Scientist: The target is a TPR-like protein from Agaricomycotina, possibly a single domain of it: MEALLTLEEGTRKLEEGDVEGARVLYQRSVDVKRNASNLFNLGVTKYHAKDFDGAIENWKESIELQPDSPDAHTNLASAYIMNPVPKPQLALQHLRIAVQLSPQDPEIAFNLAAVLEACGQLEESLKYYTLSKENGVERAAVHIRNVSAKILGERAKTQAASDGTHKDNNQ

The starting minibinder is: MSKEELARFLFEKFRERFRSSGDKSERSFHFELFKALFPEFSDLSEEEFIAAVFTDNPPSDLLYAFALFYMLFKQPRI

Where do they meet?

Colleague: Mostly along the target's helices, at nonpolar residues such as I81, M82, A114 and V115, and at the loop holding P84 to P86. Target K50, D71 and D105 add charge. The binder uses its first, second and fourth helices and its tail. Nothing here has been made or assayed, so every structure and binding effect is a prediction.

Scientist: With the start as the reference, what do binder mutations E26W, F29W and A36F do together?

Colleague: They give a large predicted loss. All lie in helix 2, where E26 rests on target V85 and P86, F29 sits among I81, P86, P88, V115 and A118, and A36 meets A114 and E117. The variant has no reliable pose. Crowding is plausible, but no single mutation can be blamed.

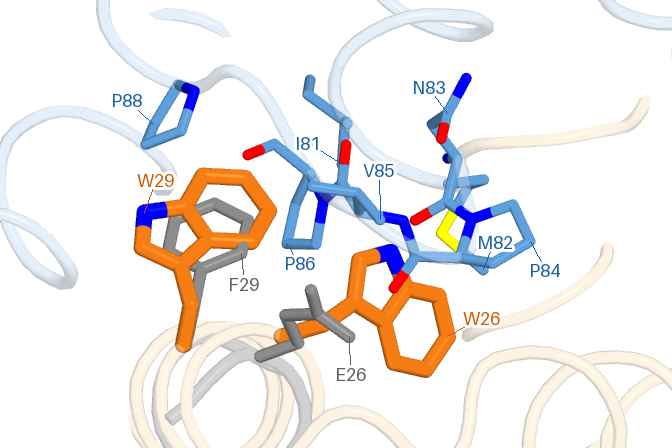
F29W and E26W, overlaid on the reference pose near target I81, V85, P86 and P88, with old side chains gray, new ones orange and target residues blue. Only one of the repeated predictions is pictured each time, with dashes for its possible hydrogen bonds; the text goes by what most predictions agree on, which may be fewer bonds.

Scientist: What about A36G alone?

Colleague: It is predicted to be strongly deleterious, and its placement becomes uncertain. Binder A36 lies against target A114 and E117, and its backbone hydrogen-bonds to H143. Glycine could still make that bond, so I suspect the missing methyl group and a floppier helix.

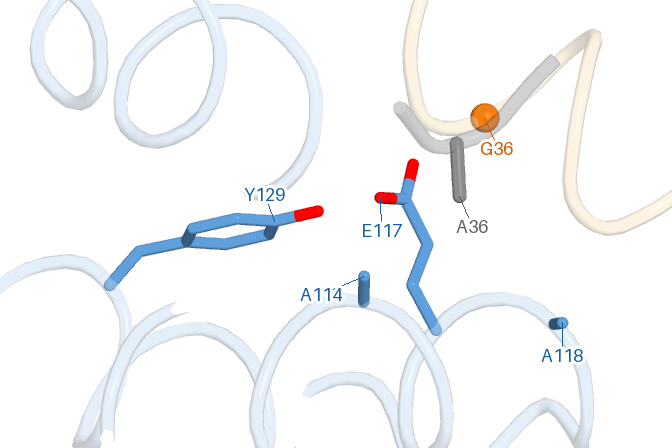
A36G beside target A114, E117 and A118.

Scientist: And H30S, in the same helix?

Colleague: That variant is inferior by the score. Binder H30 hydrogen-bonds to the backbone of target I81 and leans on P86. With serine, the model settles on no clear arrangement; the side chain may be too small to fill the space.

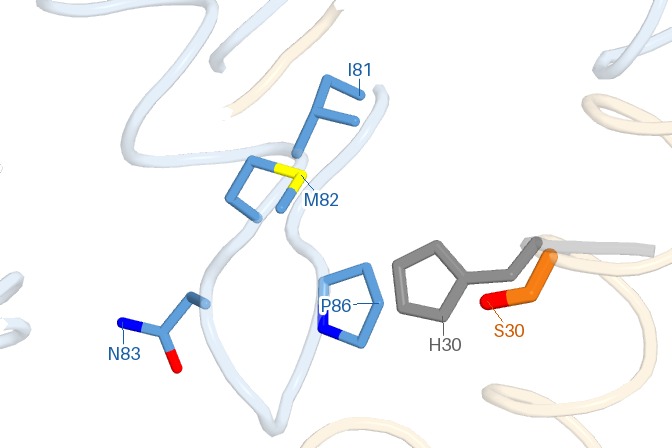
H30S near target I81, M82 and P86.

Scientist: How does F73L fare in helix 4?

Colleague: It is far less likely to bind, by the model. Binder F73 contacts target I81, M82 and N111, with a backbone hydrogen bond to Y47. Leucine yields no dependable pose, perhaps because it covers less surface than a flat ring.

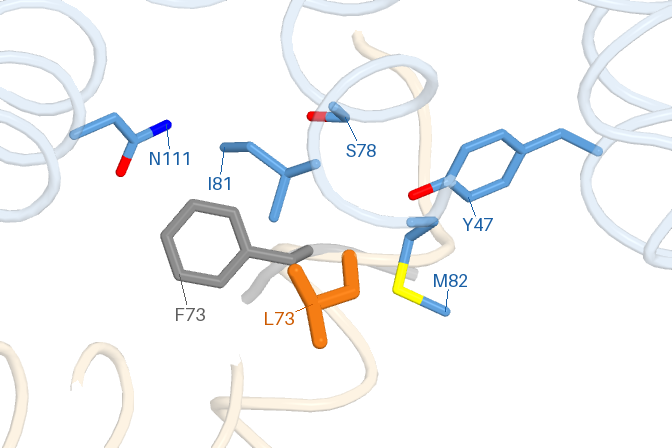
F73L among target Y47, I81, M82 and N111.

Scientist: And F73M?

Colleague: Again a large predicted loss, with no trustworthy pose. Methionine is nonpolar and flexible, yet apparently cannot replace the ring against target I81 and M82. Hydrophobicity alone seems insufficient here. The start remains the reference.

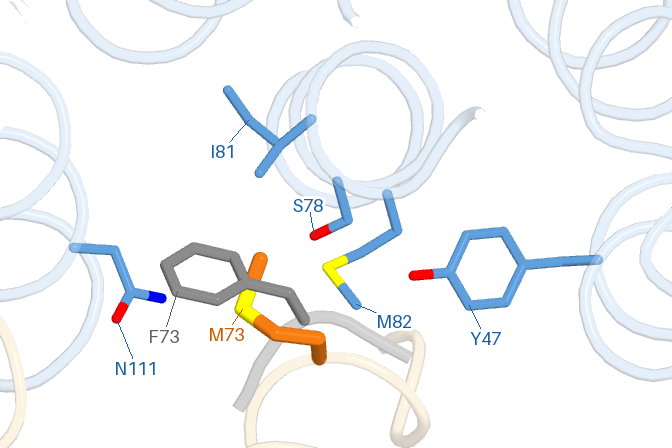
F73M with target Y47, I81, M82 and N111.

Scientist: What happens next door with L72Q?

Colleague: A large predicted gain, making this the new reference. Binder L72 only grazes target N111, whereas glutamine hydrogen-bonds to it. Pairing two amides probably suits this polar spot. The gain comes even though binder S21 stops packing against target P84, and binder L37 against target A114.

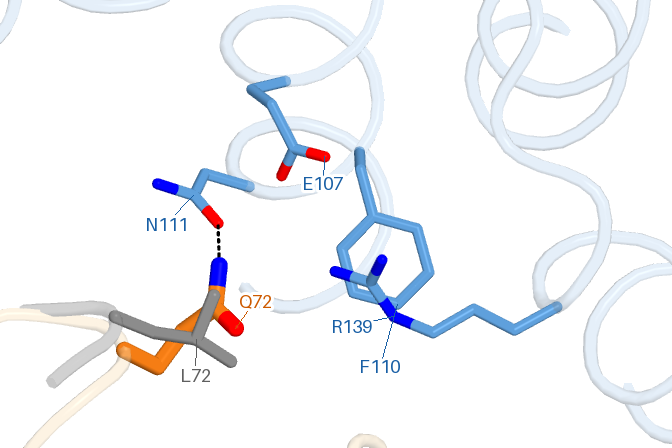
L72Q near target E107, F110, N111 and R139.

Scientist: What about F9A, R17I and E26D together?

Colleague: The combination is predicted to be advantageous, and all three carry forward. In helix 1, binder R17 now touches only target F52, while isoleucine also reaches M82 and P84, a nonpolar patch that may suit it. Binder D26 keeps glutamate's contacts with target V85 and P86, and position 9 has no persistent contact either way. Isoleucine is a tempting explanation, but it isn't isolated.

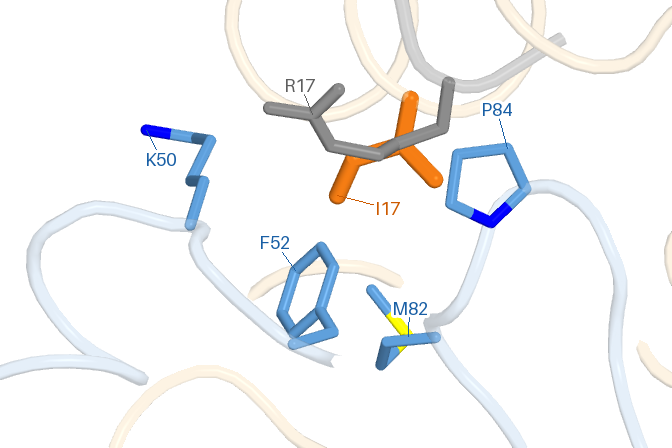
R17I beside target K50, F52, M82 and P84.

Scientist: How about F29G, F73Q, R77Y and I78L?

Colleague: That variant is much inferior by the score, and cannot be placed with confidence. It removes the nonpolar rings of binder F29 and F73. In the tail, it also removes R77, which forms salt bridges with target D71 and D105 that tyrosine cannot reproduce. Binder I78 only skims target F40 and D71. Any of the first three could plausibly account for the loss.

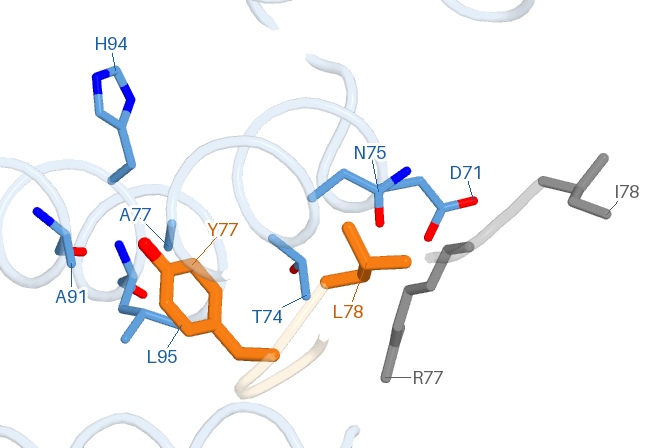
R77Y and I78L, overlaid on the reference pose near target D71, T74 and N75.

Scientist: And S20D, F29H, F69D and F73W?

Colleague: Together they are predicted to be severely damaging, leaving the pose unresolved. Binder S20 rests on target P84, and F29 and F73 occupy their largely nonpolar sites. Histidine makes position 29 more polar. Binder F69 has no lasting target contact, so aspartate there might disturb the binder's own fold. This says little about tryptophan by itself.

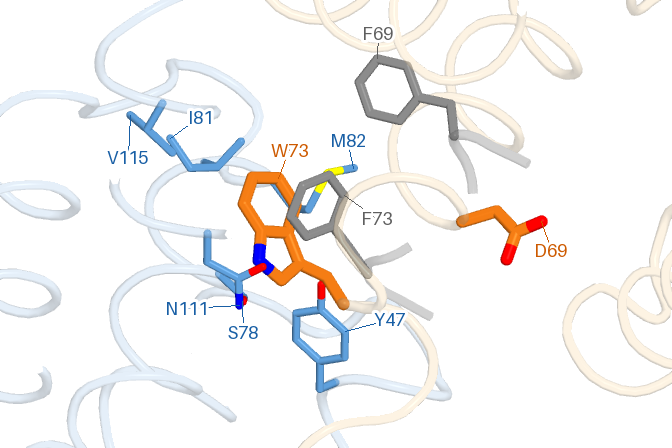
F73W and F69D, with target Y47, I81, M82, N111 and V115.

Scientist: What does S20E do alone?

Colleague: It is predicted to be neutral, so the reference stays. At binder position 20, in helix 1, serine and glutamate both lie against target P84. The added charge finds no partner.

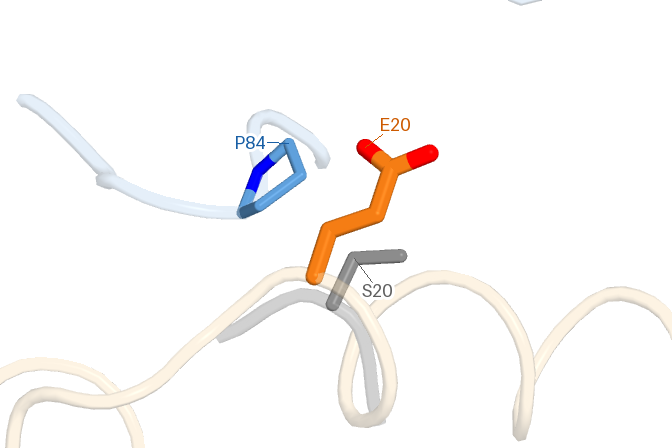
S20E next to target P84.

Scientist: What about S21T, A36L, Y70M and Q72M?

Colleague: The model makes binding far less likely and offers no firm pose. In the reference, binder S21 hydrogen-bonds to the backbone of target P84, Y70 touches target M82, and Q72 bonds to target N111. Methionine cannot replace that amide, and leucine may overfill the space by target A114, but the effects cannot be separated.

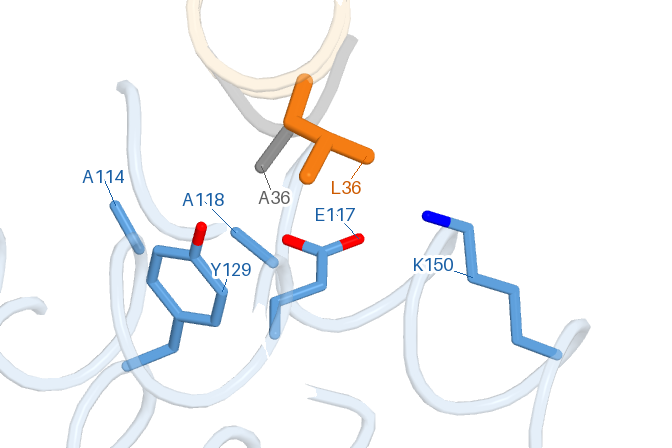
A36L near target A114, E117 and A118.

Scientist: And Q75E, in the tail?

Colleague: It is predicted to be tolerated, without a gain, and isn't kept. Both binder side chains merely brush target H48, which may be why the charge matters so little.

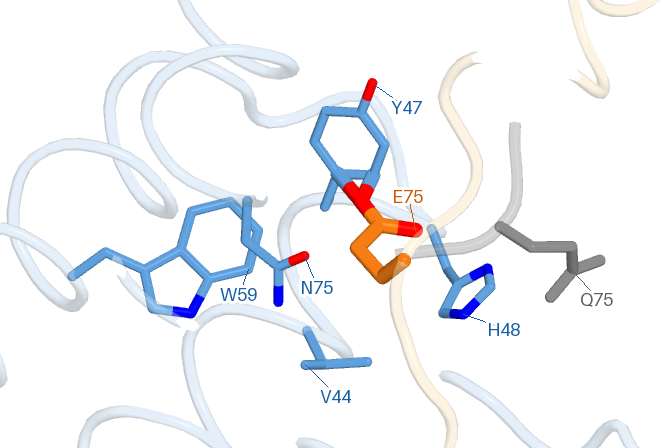
Q75E near target Y47, H48 and W59.

Scientist: How does K74S do?

Colleague: It is superior by the score and becomes the reference. At this binder position, at the end of helix 4, lysine and serine each make only marginal contact with target Y47. The contacts don't explain the gain.

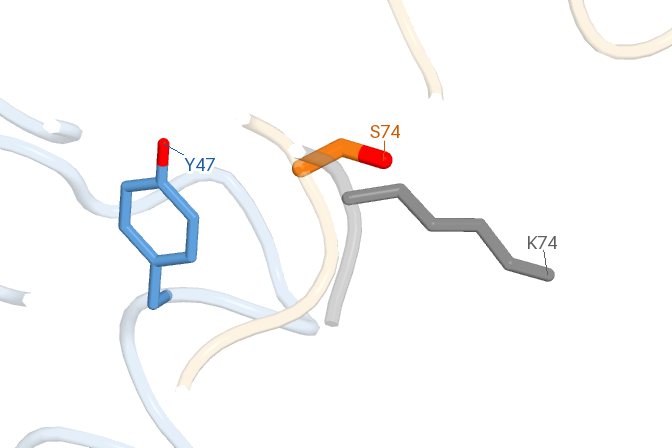
K74S beside target Y47.

Scientist: What about L33I, S74Q and R77Q?

Colleague: They bring a predicted loss and are dropped. In helix 2, binder I33 keeps target V115 and A118 but loses A114. Binder Q74 just grazes target Y47 and H48. Binder Q77 gives up arginine's salt bridges, its packing on target D71, T74 and I108, and its backbone bond to N75, leaving a faint touch on F40.

Elsewhere, binder F29 loses target A118 and binder P76 loses target H48. Binder E16 gains packing on target K50, and binder I78 on target L14 and Y26, suggesting a shifted tail. Losing arginine is my leading suspect, though it isn't tested alone.

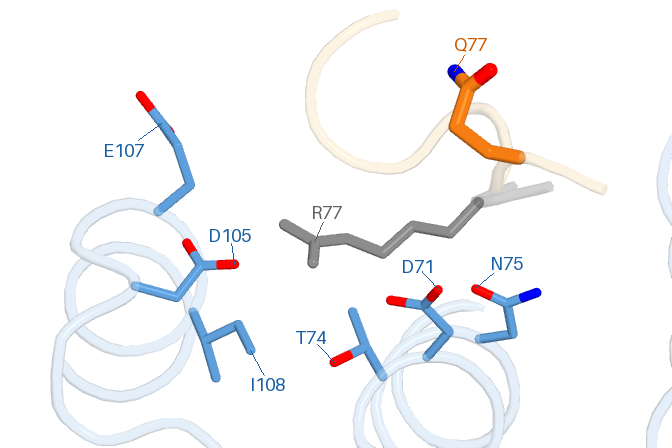
R77Q among target D71, T74, N75, D105 and I108.

Scientist: And K13E, S21V, H30F and F73W?

Colleague: The set is predicted to be beneficial and becomes the reference. Binder E13 forms a salt bridge with target K50, replacing a meeting of like charges. Binder V21 trades a hydrogen bond to target P84 for packing against it. Binder F30 gives up the bond to target I81 but contacts M82 and P86, so ring bulk may matter more than that bond. Binder W73 keeps phenylalanine's contacts and adds target V115.

Meanwhile binder I17, D26 and F29 lose target M82, V85 and V115, respectively. No mutation earns sole credit, but tryptophan at 73 can evidently be accommodated, despite its earlier place in a losing set.

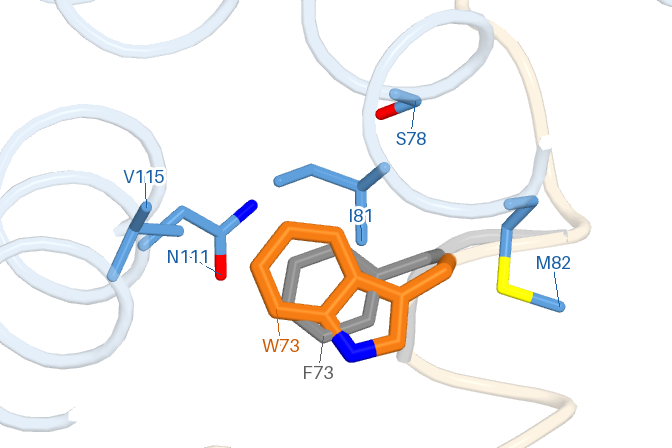
F73W among target I81, M82, N111 and V115.

Scientist: Which design is best overall?

Colleague: That one, far superior to the start by the score, with a confidently predicted interface. It carries F9A, K13E, R17I, S21V, E26D, H30F, L72Q, F73W and K74S.

Its sequence is: MSKEELARALFEEFREIFRSVGDKSDRSFFFELFKALFPEFSDLSEEEFIAAVFTDNPPSDLLYAFALFYMQWSQPRI

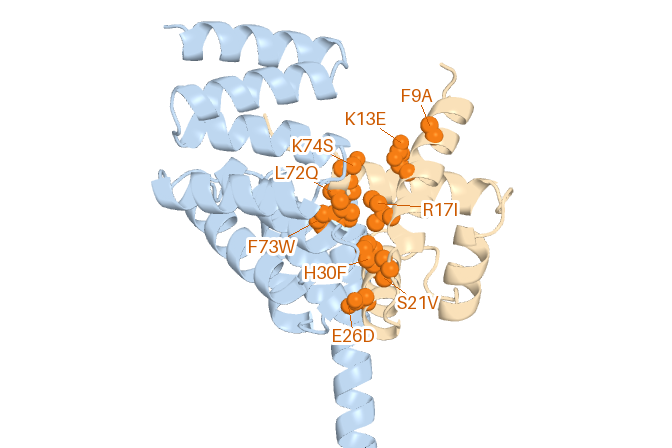
The final complex, with the target pale blue, the binder pale orange and side chains that differ from the start as orange spheres.

Scientist: So what does this target want from a binder?

Colleague: The predictions favor a nonpolar center over target I81, M82, P86, A114 and V115, with rings at binder positions 29, 30 and 73, leucine at 33 and alanine at 36. Around it, they favor glutamine at 72 for target N111, arginine at 77 for target D71 and D105, and glutamate at 13 for target K50. Binder I17 and V21 cover target F52 and P84, while binder P76 sits against target Y47 and W59. The preferences at 13, 17, 21, 29, 33 and 77 rest on combined mutations and are less certain.

Serine is favored over lysine at 74, while 20 and 75 accept glutamate. The predictions argue against leucine or methionine at 73, serine at 30 and glycine at 36 and, more tentatively, against bulk at 36 or losing the positive charge at 77.